An antibody Fv against a DUF6514 family protein

The binder covers two helices and their connecting loop on a DUF6514 family protein from an uncultured Oscillibacter species. Leucine, valine and phenylalanine side chains form a hydrophobic patch there, bordered by aspartates and glutamines. Every structure and outcome here is computed, and none comes from a binding measurement.

Target sequence: MSGNDAHSSGHTYQYELYQMASAGSSSPYGILGRERLGGAWATVAVIAAFSDNREAVMRLAEKCTDLQLSPGQLLDVVSDFIAQESMDAPSRRKRGTQ

Starting Fv: VH: EVQLQQSGAELVKPGASVKLSCKASGYTFKNSIIHWVKQRPGRGLEWIGRIYPGFGLTKYNEKFKSKATLTVDKPSSTAYMQLSSLTSEDSAVYYCAREPLFGDWALDYWGQGTTLTVSS VL: QAVVTQESALTTSPGETVTLTCRSSTGAVTTSNYANWVQEKPDHLFTGLIGGTSNRLPGVPARFSGSLIGNKAALTITGAQTEDEAIYFCALYINRDWVFGGGTKLTVL

Predicted starting complex, target first:
């Protein structure tokens, strides 16, 4: 489902998966947050390259949108997500970048 | 009106575990963060940790990481804290407090507290 | 191991202005510490007053205000009342944890 027009019609904030064009990162997926300002969307938060799990990051972004998470709290939510993701995947090495 | 109703006082023996509850009403439970706080006389307040009902995420004060486990039951709008391997140092009043997910980083509503006494 | 320090006790009179302070061992208090002020009245009755440094919470009387003063968070009660006699805790957000001060016992005589 697109988060730009129909999904965001009653929302103040929208979050989506973010990936820089760089092909070299082992954890390429992040989250980008936007705020509705005067009928337009402005980027107000970016947390780049924190996960290698595209689907988990997409689900997290959808939750942030559905819950209307304040952009100022995004870093804490992402940090807590990273910590919990490491515990839920015991065969995976704990990532050193957060 | 927002209310956090905590479970009643507990008297338990050392080495046991206890599960304290905090039932929220008057707001949408998943749109909040629930914090847990310990109060002992002369020791002030200690932050134990937080849980996000909408995300299913937790964060603990490192001091409490091996002592406390935070969970929620979304259908009943209830947060829980389990304390394990109890000692006399765990005797305290424990509070839950709400932070709105969209608020100004505010611990706005507090439960009435649950007194835990650990005695042999 | 951050320590948050408050005055242990302050005495004021009805109608006076009193300011409580909240200092961090890690450095100057800023808006990124999201200072909170919480009132404890007898029988463990806790009420949030201020969040995010200066935002008065709903239902809190206008005489309560939060600010940053000289590297500290501050709670100012303008025109103190006898029912303001209570213990006031500050909490600062430090390294993604909330850290509470020891509380200030305010006496209104």
């Amino acid at each position: 489902m697109s988060g730009n027009d129909a999904h965001s019609s009653g929302h103040t904030y929208q979050y989506e998966l973010y990936q820089m064009a760089s092909a070299g990162s082992s954890s390429p997926y992040g989250i980008l947050g936007r705020e509705r300002l005067g009928g337009a969307w402005a980027t107000v938060a970016v947390i780049a390259a924190f996960s290698d799990n595209r689907e988990a990051v997409m689900r997290l972004a959808e939750k942030c949108t559905d819950l209307q998470l304040s952009p100022g709290q995004l870093l804490d939510v992402v940090s807590d997500f990273i910590a919990q993701e490491s515990m839920d995947a015991p065969s995976r090495r704990k990532r050193g970048t957060q | 009106e927002v209310q956090l109703q905590q479970s009643g006082a507990e008297l338990v023996k050392p080495g046991a575990s206890v599960k304290l509850s905090c039932k929220a009403s008057g707001y949408t439970f998943k749109n909040s963060i629930i914090h847990w706080v310990k109060q002992r006389p002369g020791r002030g307040l200690e932050w134990i940790g937080r849980i996000y009902p909408g995300f299913g995420l937790t964060k603990y004060n490192e001091k409490f990481k091996s002592k406390a486990t935070l969970t929620v039951d979304k259908p009943s709008s209830t947060a829980y804290m389990q304390l394990s391997s109890l000692t006399s140092e765990d005797s305290a009043v424990y509070y839950c407090a709400r932070e709105p997910l969209f608020g100004d980083w505010a611990l706005d509503y507090w439960g009435q507290g649950t007194t835990l006494t650990v005695s042999s | 191991q951050a320590v948050v320090t408050q005055e242990s006790a302050l005495t004021t009179s009805p109608g006076e202005t009193v300011t409580l302070t909240c200092r961090s061992s890690t450095g100057a208090v800023t808006t990124s510490n999201y200072a909170n002020w919480v009132q404890e009245k007898p029988d463990h009755l806790f009420t949030g007053l201020i969040g995010g440094t200066s935002n008065r919470l709903p239902g809190v009387p206008a005489r309560f205000s939060g600010s940053l003063i000289g590297n500290k968070a501050a709670l100012t009660i303008t025109g103190a009342q006898t029912e303001d006699e209570a213990i006031y805790f500050c909490a600062l957000y430090i390294n993604r944890d909330w850290v509470f001060g020891g509380g200030t016992k305010l006496t209104v005589l």

Numbering runs sequentially along each chain and follows no antibody scheme. At the start, heavy-chain CDR-H2 lies over the hydrophobic patch, CDR-H3 meets the connecting loop and target Gln73, and light-chain CDR-L3 faces target Asp76 and Asp80.

The first variant, heavy-chain Leu101→Tyr / light-chain Arg96→Lys, is predicted to destabilize the complex greatly. In CDR-H3, tyrosine keeps leucine's contact with target Leu67 but loses Leu69. In CDR-L3, lysine keeps the salt bridge to target Asp76 but gives up arginine's bridge to Asp80 and its hydrogen bond to the Asp76 backbone. Either edit could be responsible, and the starting design remains the running best.

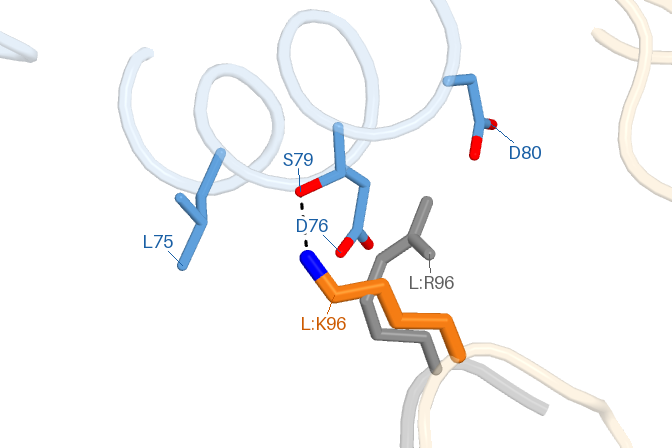
Light-chain Arg96→Lys, with the old side chain in gray, the new one in orange, and target Leu75, Asp76, Ser79 and Asp80 in blue. The close-ups each come from a single predicted structure, whose polar contacts are dashed; a bond that most other predictions lack is treated as absent in the text.

Heavy-chain Tyr52→Phe / Gly54→Tyr, both in CDR-H2, leaves predicted stability about the same. Phe52 still rests against target Val77 but lacks the hydroxyl that bonded to Asp80. Tyr54 lies against target Lys63 and Leu67, which glycine only grazed, and hydrogen-bonds to Asp66. Gains and losses may cancel, and neither edit is kept.

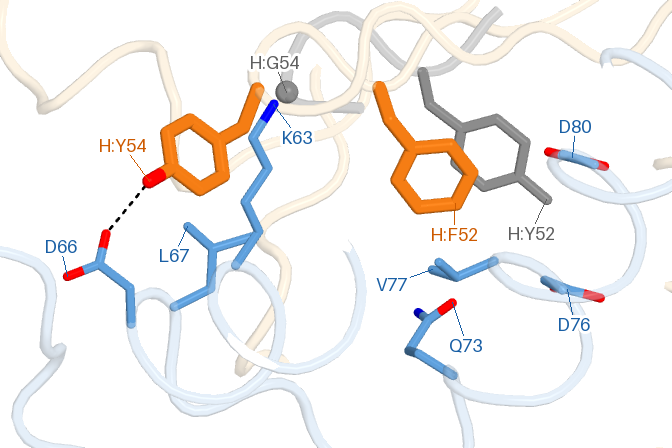
Heavy-chain Tyr52→Phe / Gly54→Tyr with target Lys63, Asp66, Leu67, Val77 and Asp80.

Heavy-chain Phe55→Trp is predicted to destabilize the complex severely. This CDR-H2 phenylalanine nestles among target Leu60, Lys63, Cys64, Leu67, Leu69 and Val77, touching both helices. With tryptophan, the binder cannot be placed reliably, so its contacts are unknown. The larger ring probably does not fit the hollow, and Phe55 stays.

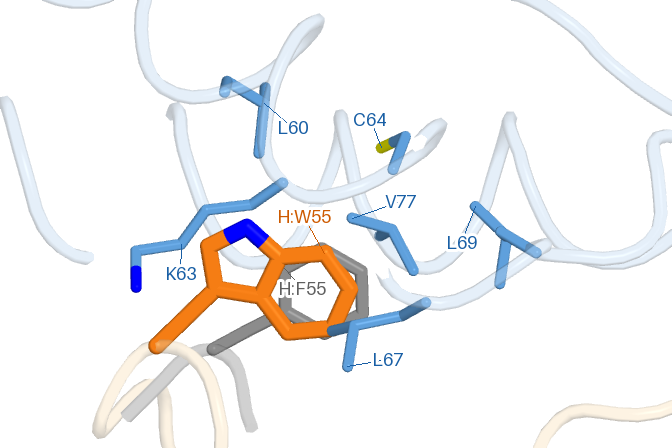
Heavy-chain Phe55→Trp with target Leu60, Lys63, Cys64, Leu67, Leu69 and Val77.

Heavy-chain Thr58→Tyr is predicted to stabilize the complex. Threonine at this CDR-H2 position hardly reaches target Asp80 and Gln84, whereas tyrosine lies against Gln84 and makes a backbone hydrogen bond with it. This added hold on the helix seems to outweigh a lost contact between heavy-chain Tyr52 and target Val77. The variant becomes the running best.

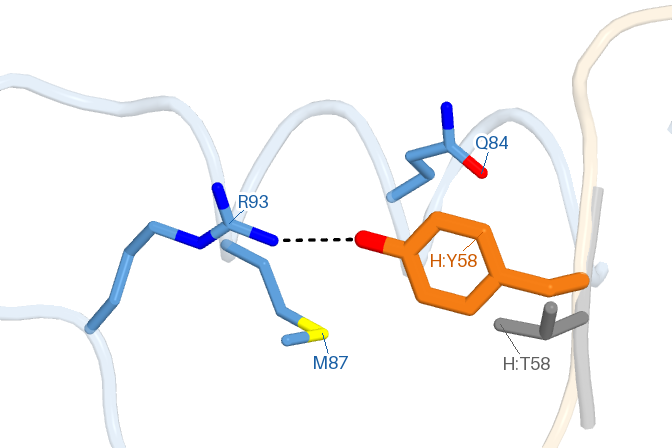
Heavy-chain Thr58→Tyr with target Gln84, Met87 and Arg93.

Light-chain Tyr93→Lys is predicted to leave the complex about as stable as before. In CDR-L3, tyrosine's hydrogen bond and packing with target Asp76 give way to a salt bridge. Nearby, light-chain Arg96 loses its bridge to target Asp80 and its bond to the Asp76 backbone, so the exchange looks roughly even. The running best is unchanged.

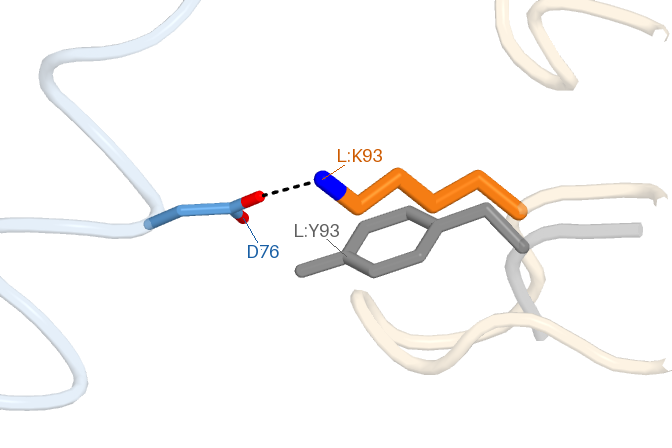
Light-chain Tyr93→Lys with target Asp76.

Heavy-chain Leu57→Trp / Gly103→Glu is predicted to destabilize the complex. Trp57 keeps leucine's contacts with target Val77, Phe81 and Gln84 and adds Leu60 and Asp80, while Glu103 in CDR-H3 gains a backbone hydrogen bond with target Gln73. However, heavy-chain Phe55 loses target Leu69, and the Gly56 hydrogen bond and Tyr58 packing that tie CDR-H2 to target Gln84 disappear. The bulky indole may displace its neighbours, though the glutamate could also contribute. Both edits are dropped.

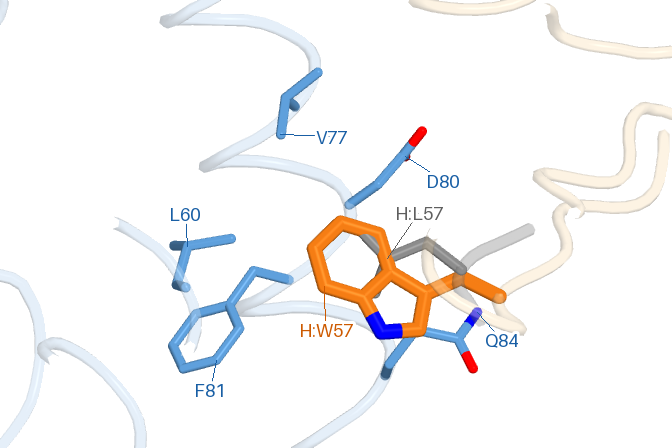
Heavy-chain Leu57→Trp with target Leu60, Val77, Asp80, Phe81 and Gln84.

With heavy-chain Leu101→Ser, predicted stability hardly moves. Leucine touches target Leu67 and Leu69 and shares a backbone hydrogen bond with Ser70, while serine merely brushes Gln73. Heavy-chain Phe102 also loses target Gln68. The contacts do not explain why these losses cost so little. Leu101 is retained.

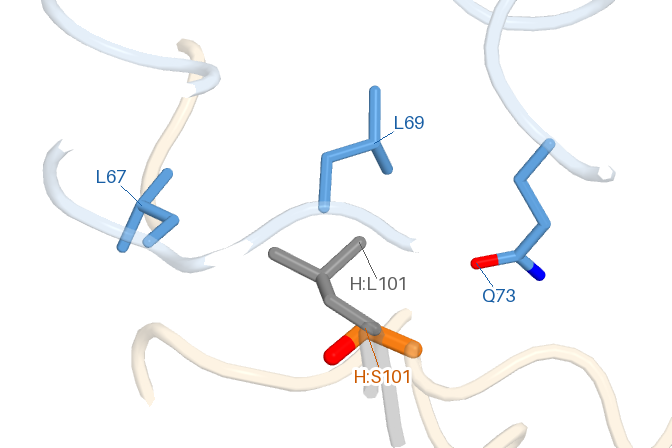
Heavy-chain Leu101→Ser with target Leu67, Leu69 and Gln73.

Heavy-chain Gly54→Ser is predicted to destabilize the complex sharply. Serine gains a backbone hydrogen bond with target Lys63 and contact with Leu67, but heavy-chain Phe55 loses target Leu69 and heavy-chain Lys59 loses target Asp80. Simple crowding is a poor explanation, since the variant with the much larger Tyr54 is tolerated and also loses the Leu69 contact. The size of the penalty is unexplained, and glycine stays.

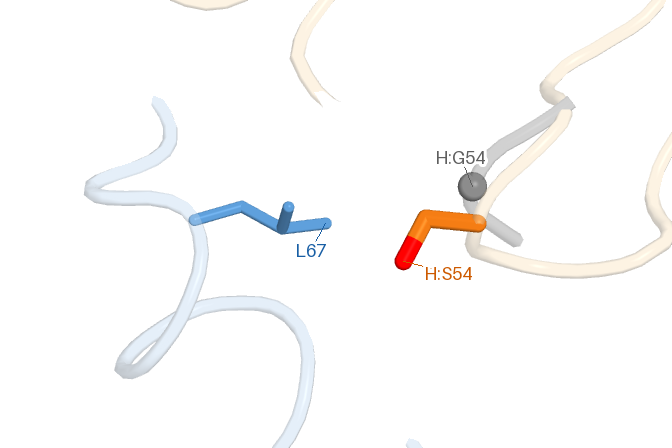
Heavy-chain Gly54→Ser with target Leu67.

Heavy-chain Trp105→Phe / light-chain Tyr93→Lys is predicted to stabilize the complex. The smaller CDR-H3 ring touches target Gly72 as well as Gln73, and light-chain Lys93 again pairs with target Asp76. Heavy-chain Pro100 and Gly103 gain backbone hydrogen bonds with target Gln73 and Ser70, respectively, suggesting that the loop settles closer. Because the lysine alone makes little difference, the gain appears to need Phe105, by itself or together with Lys93. Both edits join Tyr58 in the running best.

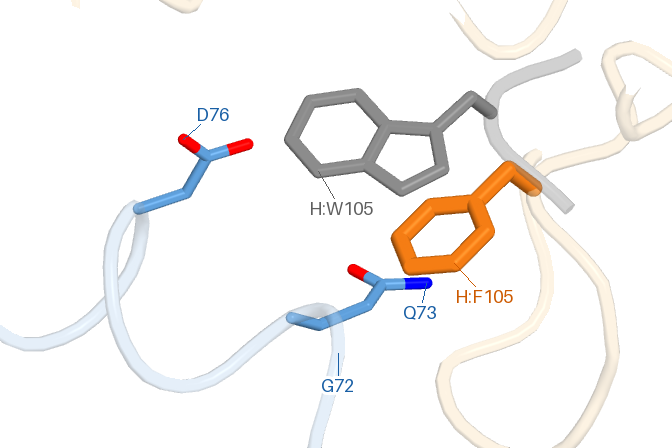
Heavy-chain Trp105→Phe with target Gly72, Gln73 and Asp76.

Heavy-chain Tyr52→Glu / Glu99→Ile is predicted to make the complex more stable. Glu52 gives up tyrosine's contacts with target Val77 and Asp80 and puts a negative charge near that aspartate. Ile99, in CDR-H3, loses the hydrogen bond to target Gln73. These local changes do not explain the gain. It may arise nearby, where heavy-chain Arg50 now lies against target Asp76 and forms a salt bridge with it, and heavy-chain Leu101 gains a backbone hydrogen bond with target Gln73. Neither edit can be credited alone, and both are carried forward.

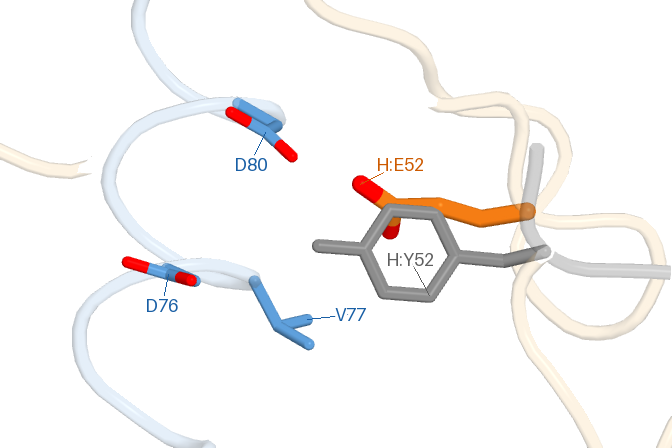
Heavy-chain Tyr52→Glu with target Asp76, Val77 and Asp80.

Heavy-chain Gly56→Asn / Ile99→Glu is predicted to make the complex less stable. Asn56 preserves glycine's backbone hydrogen bond with target Gln84, and the restored Glu99 bonds to target Gln73 again. The contacts just gained by heavy-chain Arg50 and Leu101 vanish. This hints that they depend on Ile99, although an effect of the asparagine cannot be excluded. The running best stands.

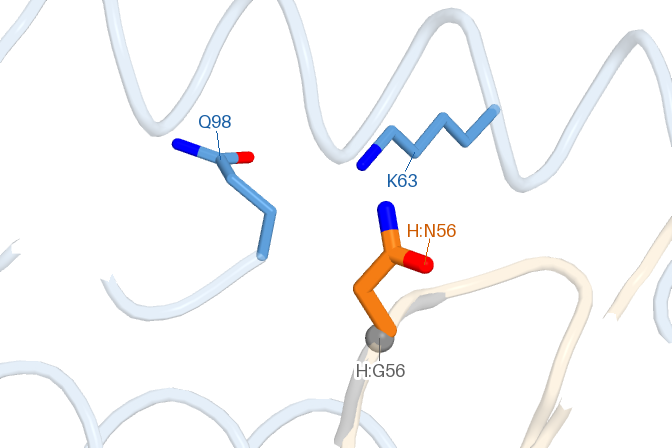
Heavy-chain Gly56→Asn with target Lys63 and Gln98.

For heavy-chain Gly54→Asp, the prediction is a large destabilization. Aspartate only skims target Lys63, forming no salt bridge, and the binder shifts. Heavy-chain Gly56 loses its bond with target Gln84, and heavy-chain Arg50 its packing against target Asp76. Taken with the serine result, this suggests that short polar side chains are poorly suited to the spot beside target Leu67. The edit is not kept.

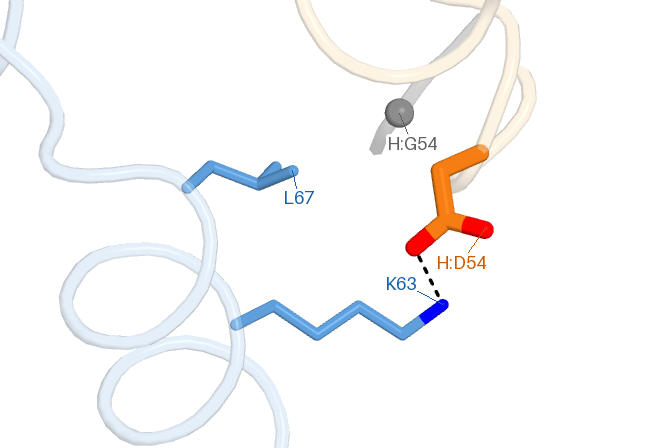
Heavy-chain Gly54→Asp with target Lys63 and Leu67.

Heavy-chain Tyr58→Lys / Asp104→Glu is predicted to have little effect on stability. In the running best, Tyr58 touches target Gln84 and the tail residues Lys94, Arg95 and Gly96, whereas lysine makes only a glancing contact with target Asp80. Either acid at CDR-H3 position 104 scarcely reaches target Gln73. The contacts do not account for the unchanged outcome, and neither edit is adopted.

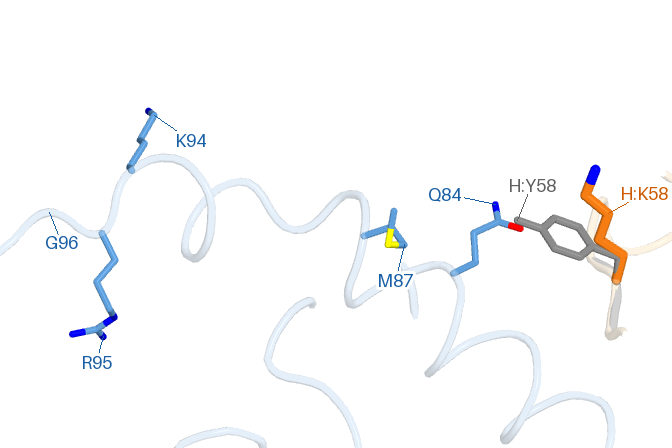
Heavy-chain Tyr58→Lys with target Gln84, Met87, Lys94, Arg95 and Gly96.

Heavy-chain Leu57→Val / light-chain Arg96→Asp is predicted to destabilize the complex greatly. The binder sits differently on the target, with Val57 against target Leu67 and away from leucine's site around Val77 and Phe81. Light-chain Asp96 loses arginine's contacts with target Leu75 and Ser79 and ends up near another acid, target Asp66. Reversing a charge beside the acidic helix plausibly disfavors the original placement, though this variant cannot separate the edits. Both are discarded.

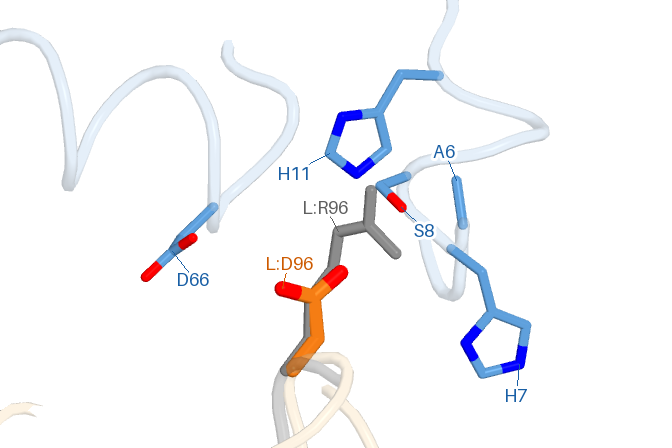
Light-chain Arg96→Asp, with the old binder laid onto the new pose, and target Ala6, His7, Ser8, His11 and Asp66.

Heavy-chain Leu57→Val alone is predicted to destabilize the complex, though less than the pair does. Valine keeps target Asp80, Phe81 and Gln84 but appears too short to reach Val77, and light-chain Arg96 loses target Leu75. The comparison suggests that Asp96 brings about the extra damage and the changed placement in the paired variant. Leu57 stays.

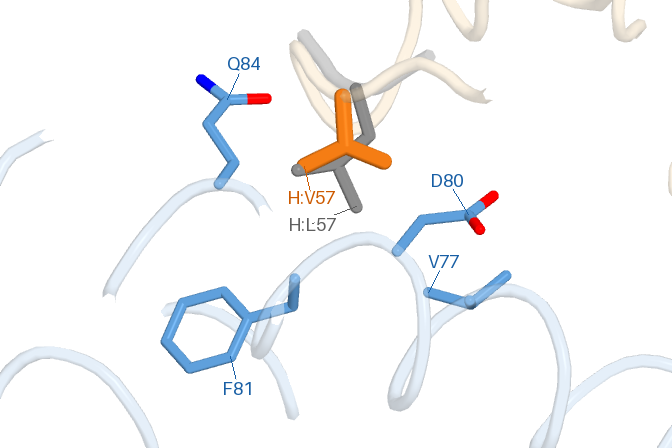
Heavy-chain Leu57→Val with target Val77, Asp80, Phe81 and Gln84.

The best design overall carries heavy-chain Tyr52→Glu / Thr58→Tyr / Glu99→Ile / Trp105→Phe and light-chain Tyr93→Lys. It is predicted to form a far more stable complex than the starting design, and its interface is modelled with confidence.

Final Fv: VH: EVQLQQSGAELVKPGASVKLSCKASGYTFKNSIIHWVKQRPGRGLEWIGRIEPGFGLYKYNEKFKSKATLTVDKPSSTAYMQLSSLTSEDSAVYYCARIPLFGDFALDYWGQGTTLTVSS VL: QAVVTQESALTTSPGETVTLTCRSSTGAVTTSNYANWVQEKPDHLFTGLIGGTSNRLPGVPARFSGSLIGNKAALTITGAQTEDEAIYFCALKINRDWVFGGGTKLTVL

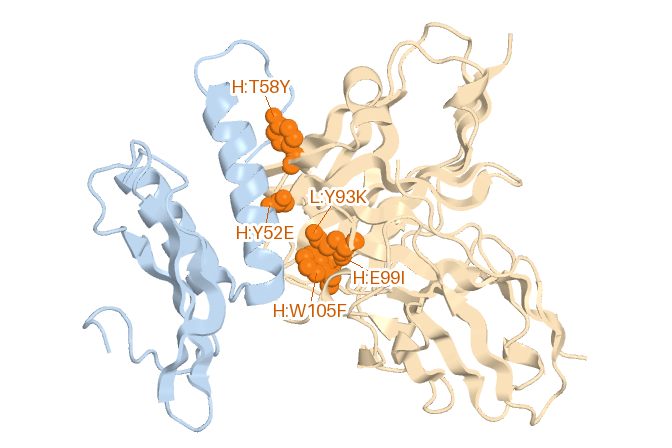
The whole final complex, with the target in pale blue, the binder in pale orange and the side chains that differ from the start as orange spheres.

On this target, the predictions favor closely fitted hydrophobic side chains in heavy-chain CDR-H2: phenylalanine at 55 between the helices, and leucine at 57 against target Val77 and Phe81. Glycines remain at heavy-chain 54 and 56. Tyrosine at heavy-chain 58 improves on threonine beside target Gln84, although a variant with lysine there does about as well.

Around target Ser70 and Gln73, they favor backbone hydrogen bonds from CDR-H3 and phenylalanine at heavy-chain 105, while position 101 accepts leucine or serine. The helix bearing target Asp76 and Asp80 is met by positive side chains at heavy-chain 50 and light-chain 93 and 96. Heavy-chain Phe105 is supported only alongside light-chain Lys93, and heavy-chain Glu52 and Ile99 only as a pair.

The predictions argue against tryptophan at heavy-chain 55, serine or aspartate at 54, valine and possibly tryptophan at 57, and probably an acid at light-chain 96. Added contacts alone are a poor guide to predicted stability, so each edit is best judged together with what its neighbours gain or lose.